Minibinder variants against bacterial methylmalonyl-CoA mutase

This site on bacterial methylmalonyl-CoA mutase posed a problem of mixed chemistry. An exposed strand offered backbone hydrogen bonds and some nonpolar surface, but charged and polar side chains flanked it on both sides, so a binder had to displace water while accommodating both acids and bases. Variants of a 71-residue minibinder were compared at this site. All structures and effects on binding described here were computed, and none has been tested by experiment.

Target sequence: MTAPKRILVAKPGLDGHDRGAKIVARALRDAGFEVIYTGLRQTPAQIAQAAVQEDVDAVGLSSLSGAHRELFPAVVRALREAGAGDVLVFGGGVIPQEDAAILLRAGIERLFPPGTDTGEIVRFLRERLGVGEDQGASASSNAAVSSSPSRR

Starting binder sequence: DNEGRLERMDDYLNKLKEKYLSPELYPLAEFYIRDSDDGTYTAILRINKGVSEKDKKKFIFVHDELVKKFQ

This is the structural model for those sequences.
Amino acid sequence: MTAPKRILVAKPGLDGHDRGAKIVARALRDAGFEVIYTGLRQTPAQIAQAAVQEDVDAVGLSSLSGAHRELFPAVVRALREAGAGDVLVFGGGVIPQEDAAILLRAGIERLFPPGTDTGEIVRFLRERLGVGEDQGASASSNAAVSSSPSRR
Amino acid sequence: DNEGRLERMDDYLNKLKEKYLSPELYPLAEFYIRDSDDGTYTAILRINKGVSEKDKKKFIFVHDELVKKFQ
Repeated sequence: MTAPKRILVAKPGLDGHDRGAKIVARALRDAGFEVIYTGLRQTPAQIAQAAVQEDVDAVGLSSLSGAHRELFPAVVRALREAGAGDVLVFGGGVIPQEDAAILLRAGIERLFPPGTDTGEIVRFLRERLGVGEDQGASASSNAAVSSSPSRR
Repeated sequence: DNEGRLERMDDYLNKLKEKYLSPELYPLAEFYIRDSDDGTYTAILRINKGVSEKDKKKFIFVHDELVKKFQ
């Protein structure tokens, strides 16, 4: 049994829409991850700084504004410059196929199109972060205890 | 309840930012929420270096109002 993995969820740039990021953040929390939610309009440097400060295992980036070609790679670079180049970076949103190739080459581990089942994202993170069969069980038992509903 | 708490905190934070901060200030400070596996939610404020004392006070006010609302 190990400490829960910690995922930072961010929307860099000027994108004002965060519904998808909030849905992902809730799904990750329900799956036993700790979540750092930086909210809207964070610069790549701010995202990297929060990731280092909170000692995250992964950073999830979301964008609907089309600025992903510049901003997602900038987050990867900022993490490397801060000594956190081993932090896994994944992304989501409306990303044309041409842009997806650019982002994957820049160090984005995986991209999820809109409407991706959050369970798919959870499974990806469990696999890549080494949360195996035993980790899923320990996360579920903690959640089950804390979810006793009608305590009064 | 816990299932809506992150959303309610973030929604309230956005209302506070709209009311008390002009948009050019948004990049000068970072507000984020840590949702811990023990069920606690922590609001964190980090202000960039070089920000004026007047603007720092605005960010701190917003953070304090968020904390007051959600304890």

In the starting model, the binder's first strand paired with the target's, with backbone hydrogen bonds from binder I33 to target Y37 and from binder D35 to target V35. The binder's first helix lay against target K22 and Y37. Each round was compared with the baseline, meaning the best design up to that point. Mutations always refer to the binder.

Round 1 tested D37W, and predicted binding was about the same. In the loop after the binder's first strand, D37 had rested against target P4 and E34, close to the latter's negative charge. Tryptophan removed that repulsion but packed on target G32 instead, while the pose shifted and binder D35 lost its packing on target V35. The gains and losses may have cancelled, and the baseline was retained.

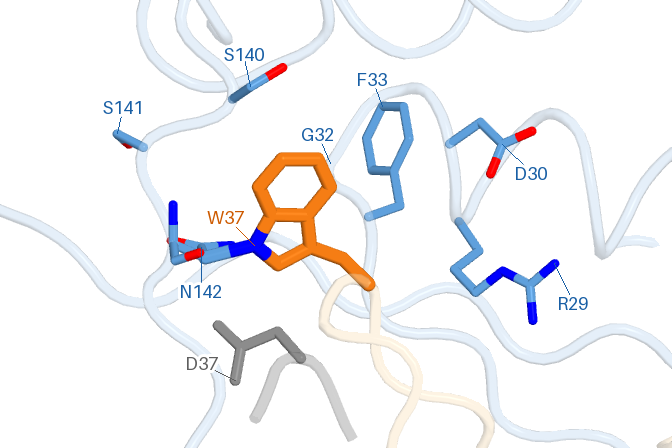
D37W near target R29, D30, G32 and F33, with the old side chain in gray, the new one in orange and target residues in blue. Only one of the repeated predictions is pictured each time, with dashes for its possible hydrogen bonds; some don't hold up in repeat predictions, and the text doesn't count them.

In round 2, D10W left the expected affinity essentially unchanged and was not kept. Binder D10, on the first helix, had packed on target K22 and Y37 and formed a salt bridge with the lysine, although it also lay near the acidic target D18. Tryptophan extended the packing to target T38 and G39, plausibly making up for the lost salt bridge.

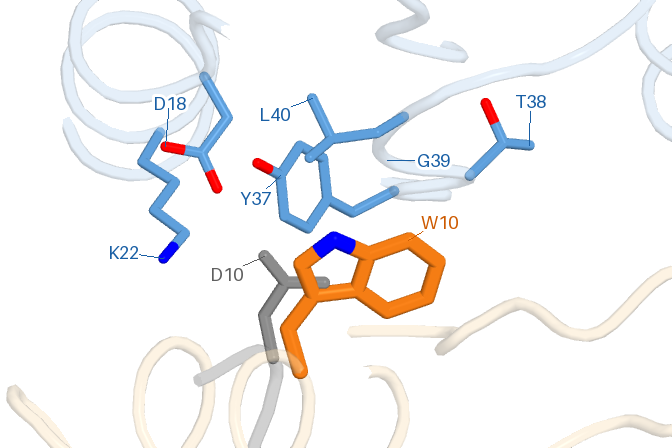
D10W among target D18, K22, Y37, T38 and G39.

Round 3 combined A29K and F31L, which together were expected to reduce affinity. Both positions lay on the first strand, where binder A29 had only grazed target Q46, and binder F31 target T38 and Q42. The variant could not be placed reliably on the target and was dropped. Such light contacts did not explain the loss or show which mutation caused it.

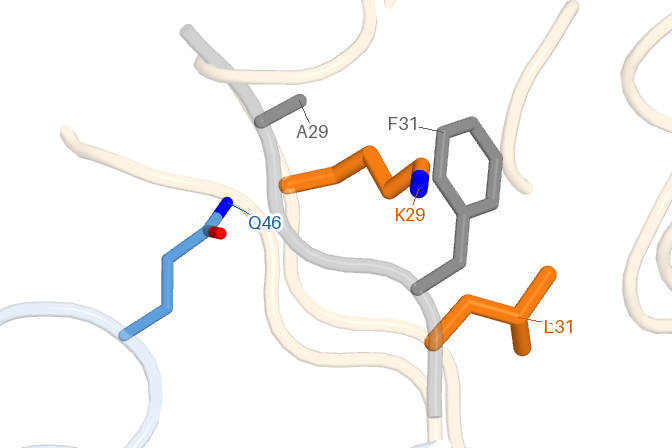
A29K and F31L, shown with target Q46.

With K17I and Y32V in round 4, predicted binding was weaker, and the baseline stood. Binder K17, on the first helix, had scarcely reached target L40. Binder Y32, on the first strand, had covered target I36, T38, A50 and E54 and hydrogen bonded to target Q53 and E54. Its larger footprint made Y32V the likelier cause, but the mutations were not separated and the variant's binding mode was uncertain.

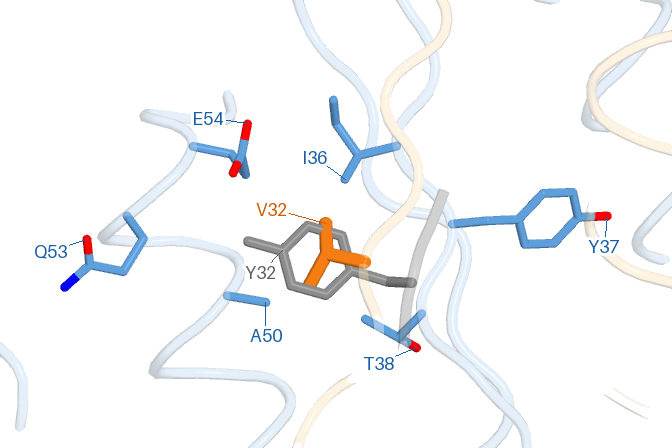
Y32V facing target I36, T38, A50, Q53 and E54.

Round 5 introduced R46E, with no appreciable effect on predicted binding. From the second strand, binder R46 had packed against target Q49 and hydrogen bonded to it, whereas glutamate only brushed target Q49 and Q53. Tolerance of a full charge reversal suggested that this contact contributed little, as is common for polar groups that water can also satisfy. Arginine stayed.

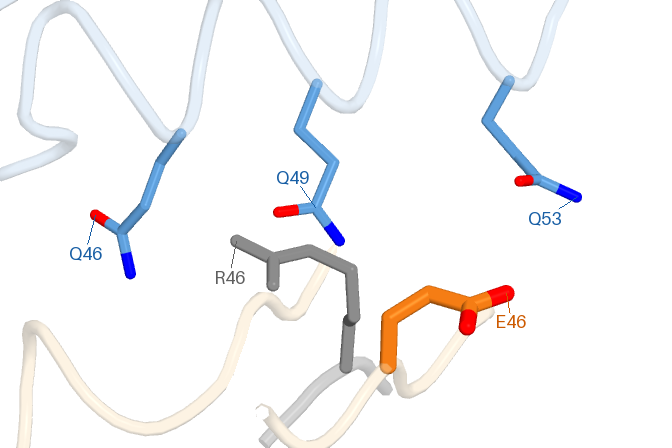
R46E beside target Q46, Q49 and Q53.

Y32E, tested alone in round 6, was expected to reduce affinity and was discarded. No dependable bound arrangement emerged. The mutation removed the ring that had covered target I36 and A50 and would have put a carboxylate beside target E54. Repulsion and the cost of stripping water from a charged group were both reasonable explanations.

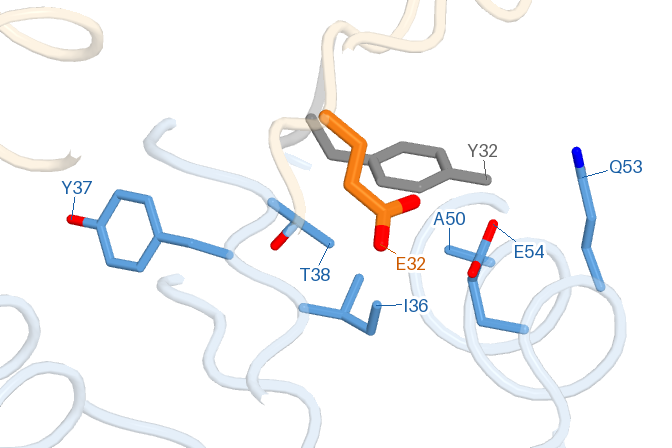
Y32E, with the variant overlaid on the earlier pose, near target I36, T38, A50, Q53 and E54.

Round 7 tried E3W, and predicted affinity stayed level. Binder E3, near the start of the first helix, had made only glancing contact with target R26. Tryptophan packed against that arginine, as aromatic rings often do, but the added contact apparently offered no net advantage over an acid near a positive charge. It was not adopted.

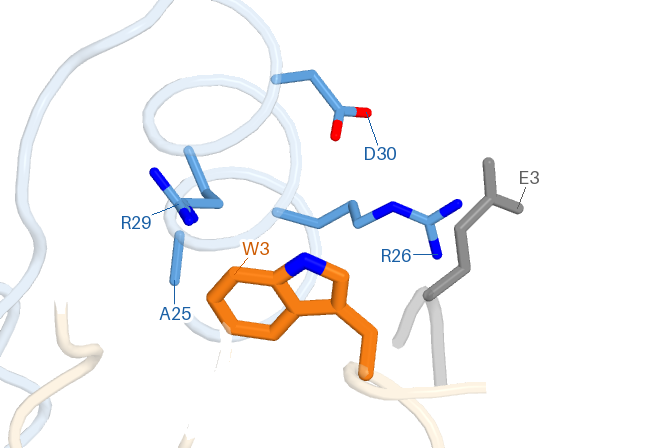
E3W alongside target A25, R26, R29 and D30.

In round 8, R34D made predicted binding weaker. On the first strand, binder R34 had lain across target I36 and formed a salt bridge with target E54, despite the nearby positive charge of target R6. The variant had no well-defined pose and was set aside. Aspartate was probably too short to cover the isoleucine, and its charge was unsuited to the target's neighboring glutamates.

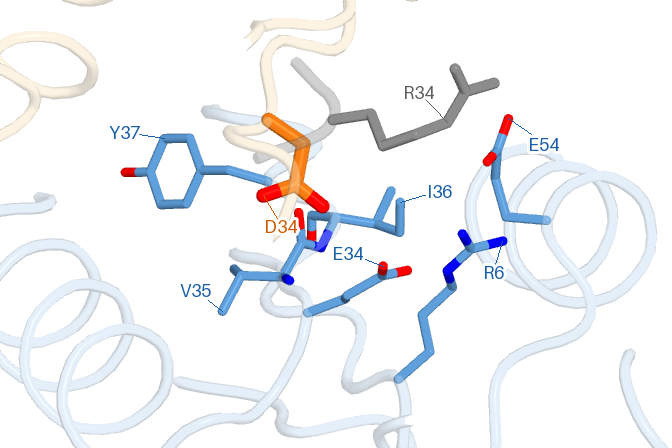
R34D, superimposed on the earlier pose, with target R6, E34, I36 and E54.

Round 9 paired E30R with R34N, and predicted binding was weaker than for the baseline, which was kept. Binder E30, also on the first strand, had packed on target Q46. Asparagine at binder position 34 could not reproduce the salt bridge to target E54 and offered less surface to target I36. That fitted the aspartate result, but without a trustworthy pose or a separate test, E30R could not be excluded as a cause.

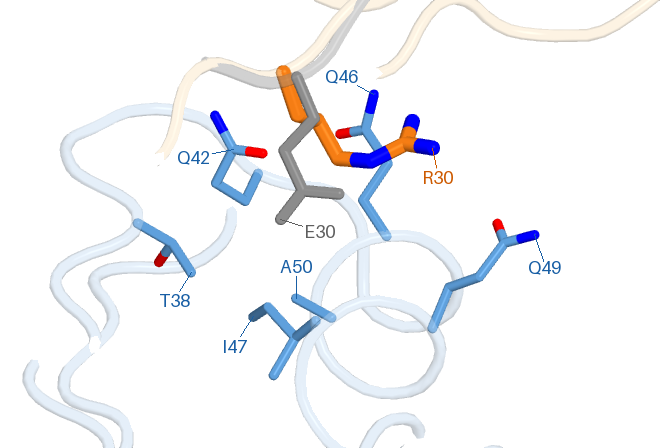
E30R, with the variant placed on the earlier pose, near target Q42, Q46, Q49 and A50.

The round 10 mutations, E7A and R34W, were expected to reduce affinity and were not carried forward. Alanine trimmed a first-helix side chain that had leaned on target K22, while tryptophan put a rigid, bulky ring where arginine had reached over target I36 to target E54. The binder's placement became uncertain. Poor fit at position 34 was possible, although either mutation could have contributed.

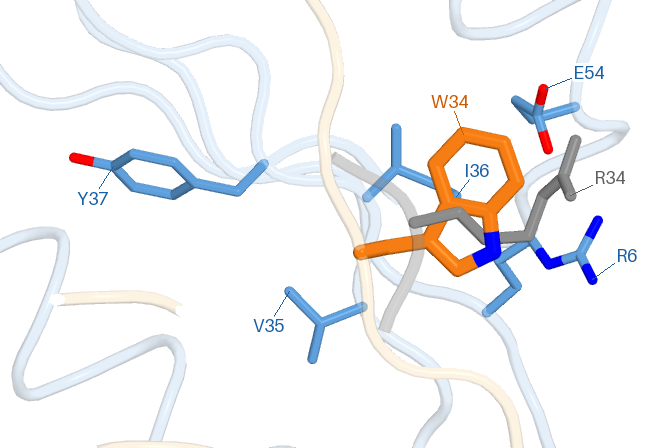
R34W, overlaid on the earlier pose, beside target R6, I36 and E54.

Round 11 combined Y32A and D37A, and predicted binding was comparable to the baseline, which remained in place. Binder A32 retained only the contact with target T38, and binder A37 touched target G32 in place of P4 and E34. Target E34 gained packing from binder R34 and a hydrogen bond from binder S36, while binder D35 lost its packing on target V35. Changes around the loop may have offset the missing ring. In this combination at least, tyrosine was dispensable.

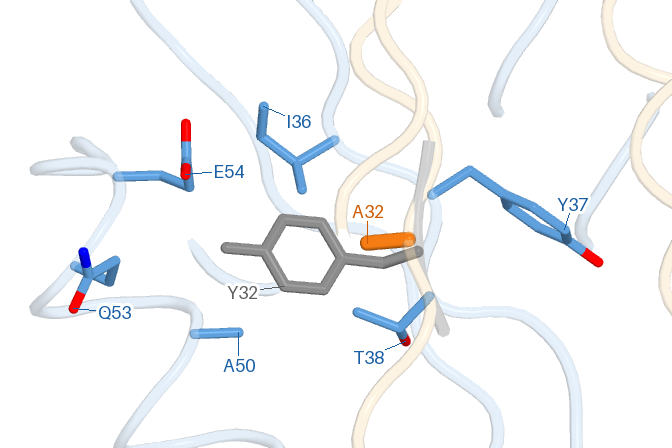
Y32A opposite target I36, T38, A50, Q53 and E54.

In round 12, D37P was expected to enhance affinity greatly, and the variant became the baseline. Where aspartate had touched target P4 and E34, proline fitted against target P4, G32, F33 and E34 with no repelling charge. The pose shifted, binder R34 and S36 both packed on target E34, and the serine hydrogen bonded to it. Packing was lost between binder Y26 and target R41, and between binder D35 and target V35.

Removing the acid seemed insufficient as an explanation, because the tryptophan and alanine variants had done that without a net gain. Proline probably added a closer fit to the target's loop, and its ring, which restricts the backbone, may have held the binder's loop in a suitable shape.

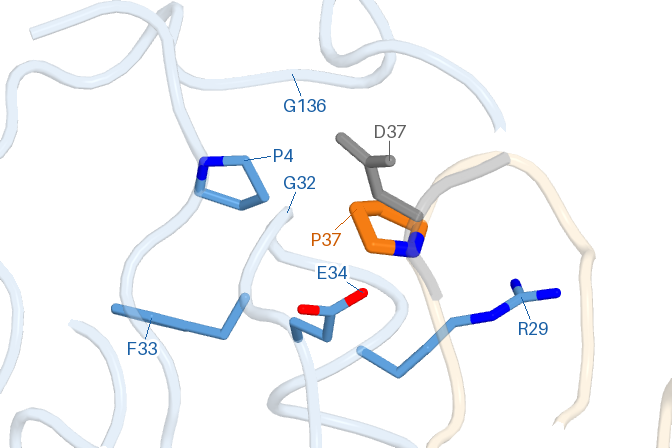
D37P, with the old binder overlaid on the new pose, near target P4, G32, F33 and E34.

Round 13 added Y32M and D35L to the proline baseline, and predicted binding was much stronger. Methionine preserved the packing on target I36, T38, A50 and E54 while giving up tyrosine's hydrogen bond to that glutamate. Leucine lost aspartate's salt bridge with target R29 but packed on target A25 and R26 as well as R29, and kept the backbone bond to target V35. Elsewhere, binder L6 gained contact with target K22 and binder R34 formed a salt bridge with target E34. Binder D11 lost its salt bridge to target K22, and binder S36 its packing on target E34.

The result suggested that nonpolar coverage, including of the hydrocarbon stems of arginines, could outweigh exposed polar bonds here. Neither mutation was tested alone, so the credit belonged to the pair, and both entered the baseline.

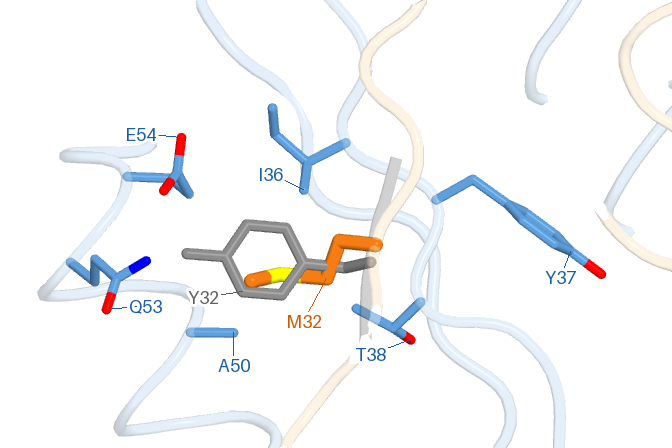
Y32M against target I36, T38, A50, Q53 and E54.

F31S and I33T followed in round 14, giving weaker predicted binding, and neither was kept. Binder F31 had lightly touched target Y37 and T38, and serine skimmed only the latter. Binder T33 preserved the backbone bond to target Y37, and binder E7 gained a salt bridge to target R26. The contacts did not account for the decline. Two polar substitutions may instead have weakened the strand's support within the binder.

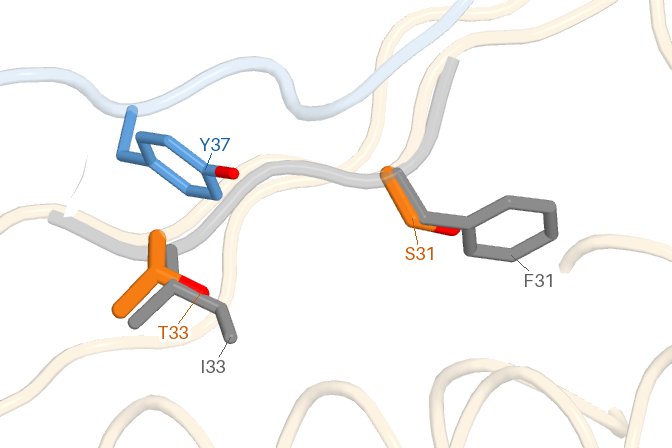
I33T and F31S beside target Y37, with the old binder superimposed on the new pose.

Round 15 tested L6P, which was expected to reduce affinity sharply and was rejected. Binder L6 had packed on target K22 and Y37, whereas proline made no consistent contact. Binder L35 also lost its packing on target A25 and R26, and binder Y26 its backbone hydrogen bond to target Q46. Proline lacks the amide hydrogen used in helical bonding, so it may have distorted the first helix as well as removing a nonpolar contact.

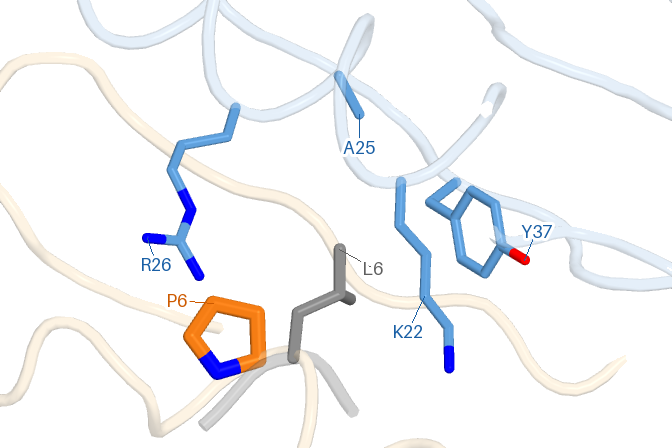
L6P near target K22, A25, R26 and Y37.

For R34H in round 16, predicted binding was little changed, so arginine was retained. Histidine still packed on target E34 and I36, replaced the salt bridge to that glutamate with a hydrogen bond, and avoided the like-charge pairing with target R6. Binder P37 lost contact with target P4. On this baseline, packing plus a polar bond appeared to serve about as well as a salt bridge.

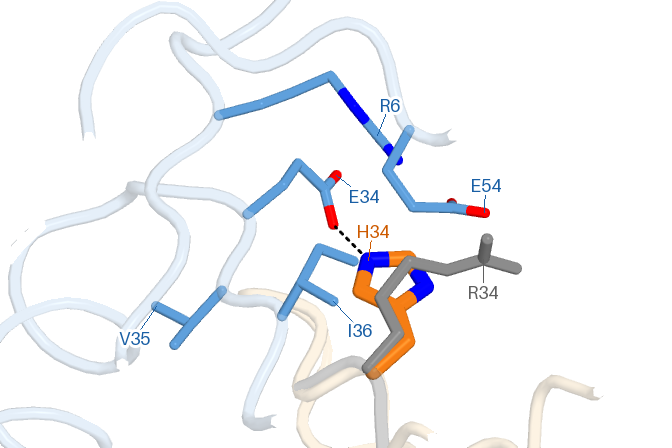
R34H among target R6, E34, I36 and E54.

Round 17 introduced I44R, and the expected affinity was much the same. On the second strand, binder I44 had packed on target E54, and arginine formed a salt bridge with it instead. Binder E7 gained a salt bridge to target R26 and binder L45 a backbone hydrogen bond to target Q53, while binder E3 lost its backbone bond to target R26. The new polar contacts may only have repaid the cost of shedding water, and the baseline did not change.

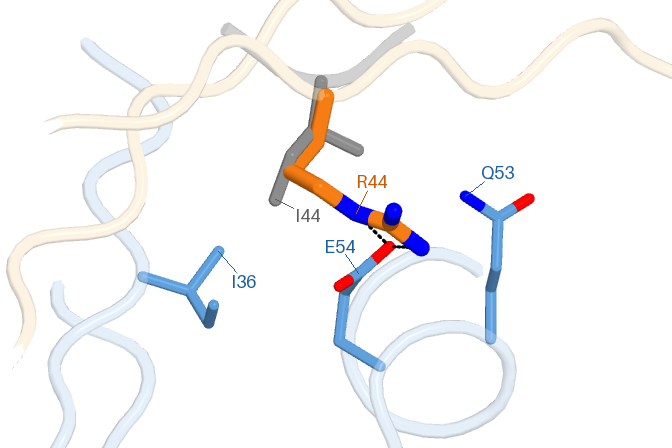
I44R next to target I36, Q53 and E54.

The best design overall was the round 13 variant, carrying Y32M, D35L and D37P, with much stronger predicted binding than the starting design.

Final binder sequence: DNEGRLERMDDYLNKLKEKYLSPELYPLAEFMIRLSPDGTYTAILRINKGVSEKDKKKFIFVHDELVKKFQ

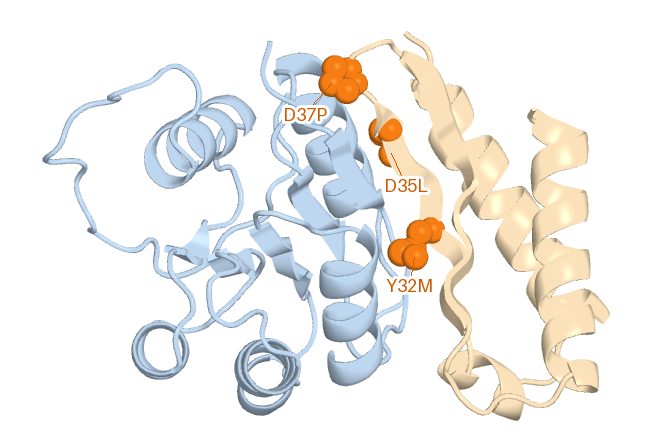
The final complex, with the target in pale blue, the binder in pale orange and side chains that differ from the start as orange spheres.

Overall, the predictions favored a binder strand paired through positions 33 and 35 to target Y37 and V35, with nonpolar side chains along it. The preferred combination placed methionine at binder position 32 over target I36, T38 and A50, leucine at 35 against target A25, R26 and R29, and proline at 37 against target P4 and G32 through E34. Binder position 34 suited arginine or histidine, each able to cover target I36 while bonding to target E34. The models also favored keeping binder L6 against target K22 and Y37, and retaining the hydrophobic binder pair F31 and I33.

The predictions argued against acids at binder positions 32 and 34, proline at position 6 in the helix, and small polar residues at 31 and 33 together. Tryptophan at binder positions 3, 10 or 37 and altered charges at 44 or 46 brought no expected benefit. Close nonpolar fit along the paired strand and its following loop appeared to matter more than added bulk or extra salt bridges.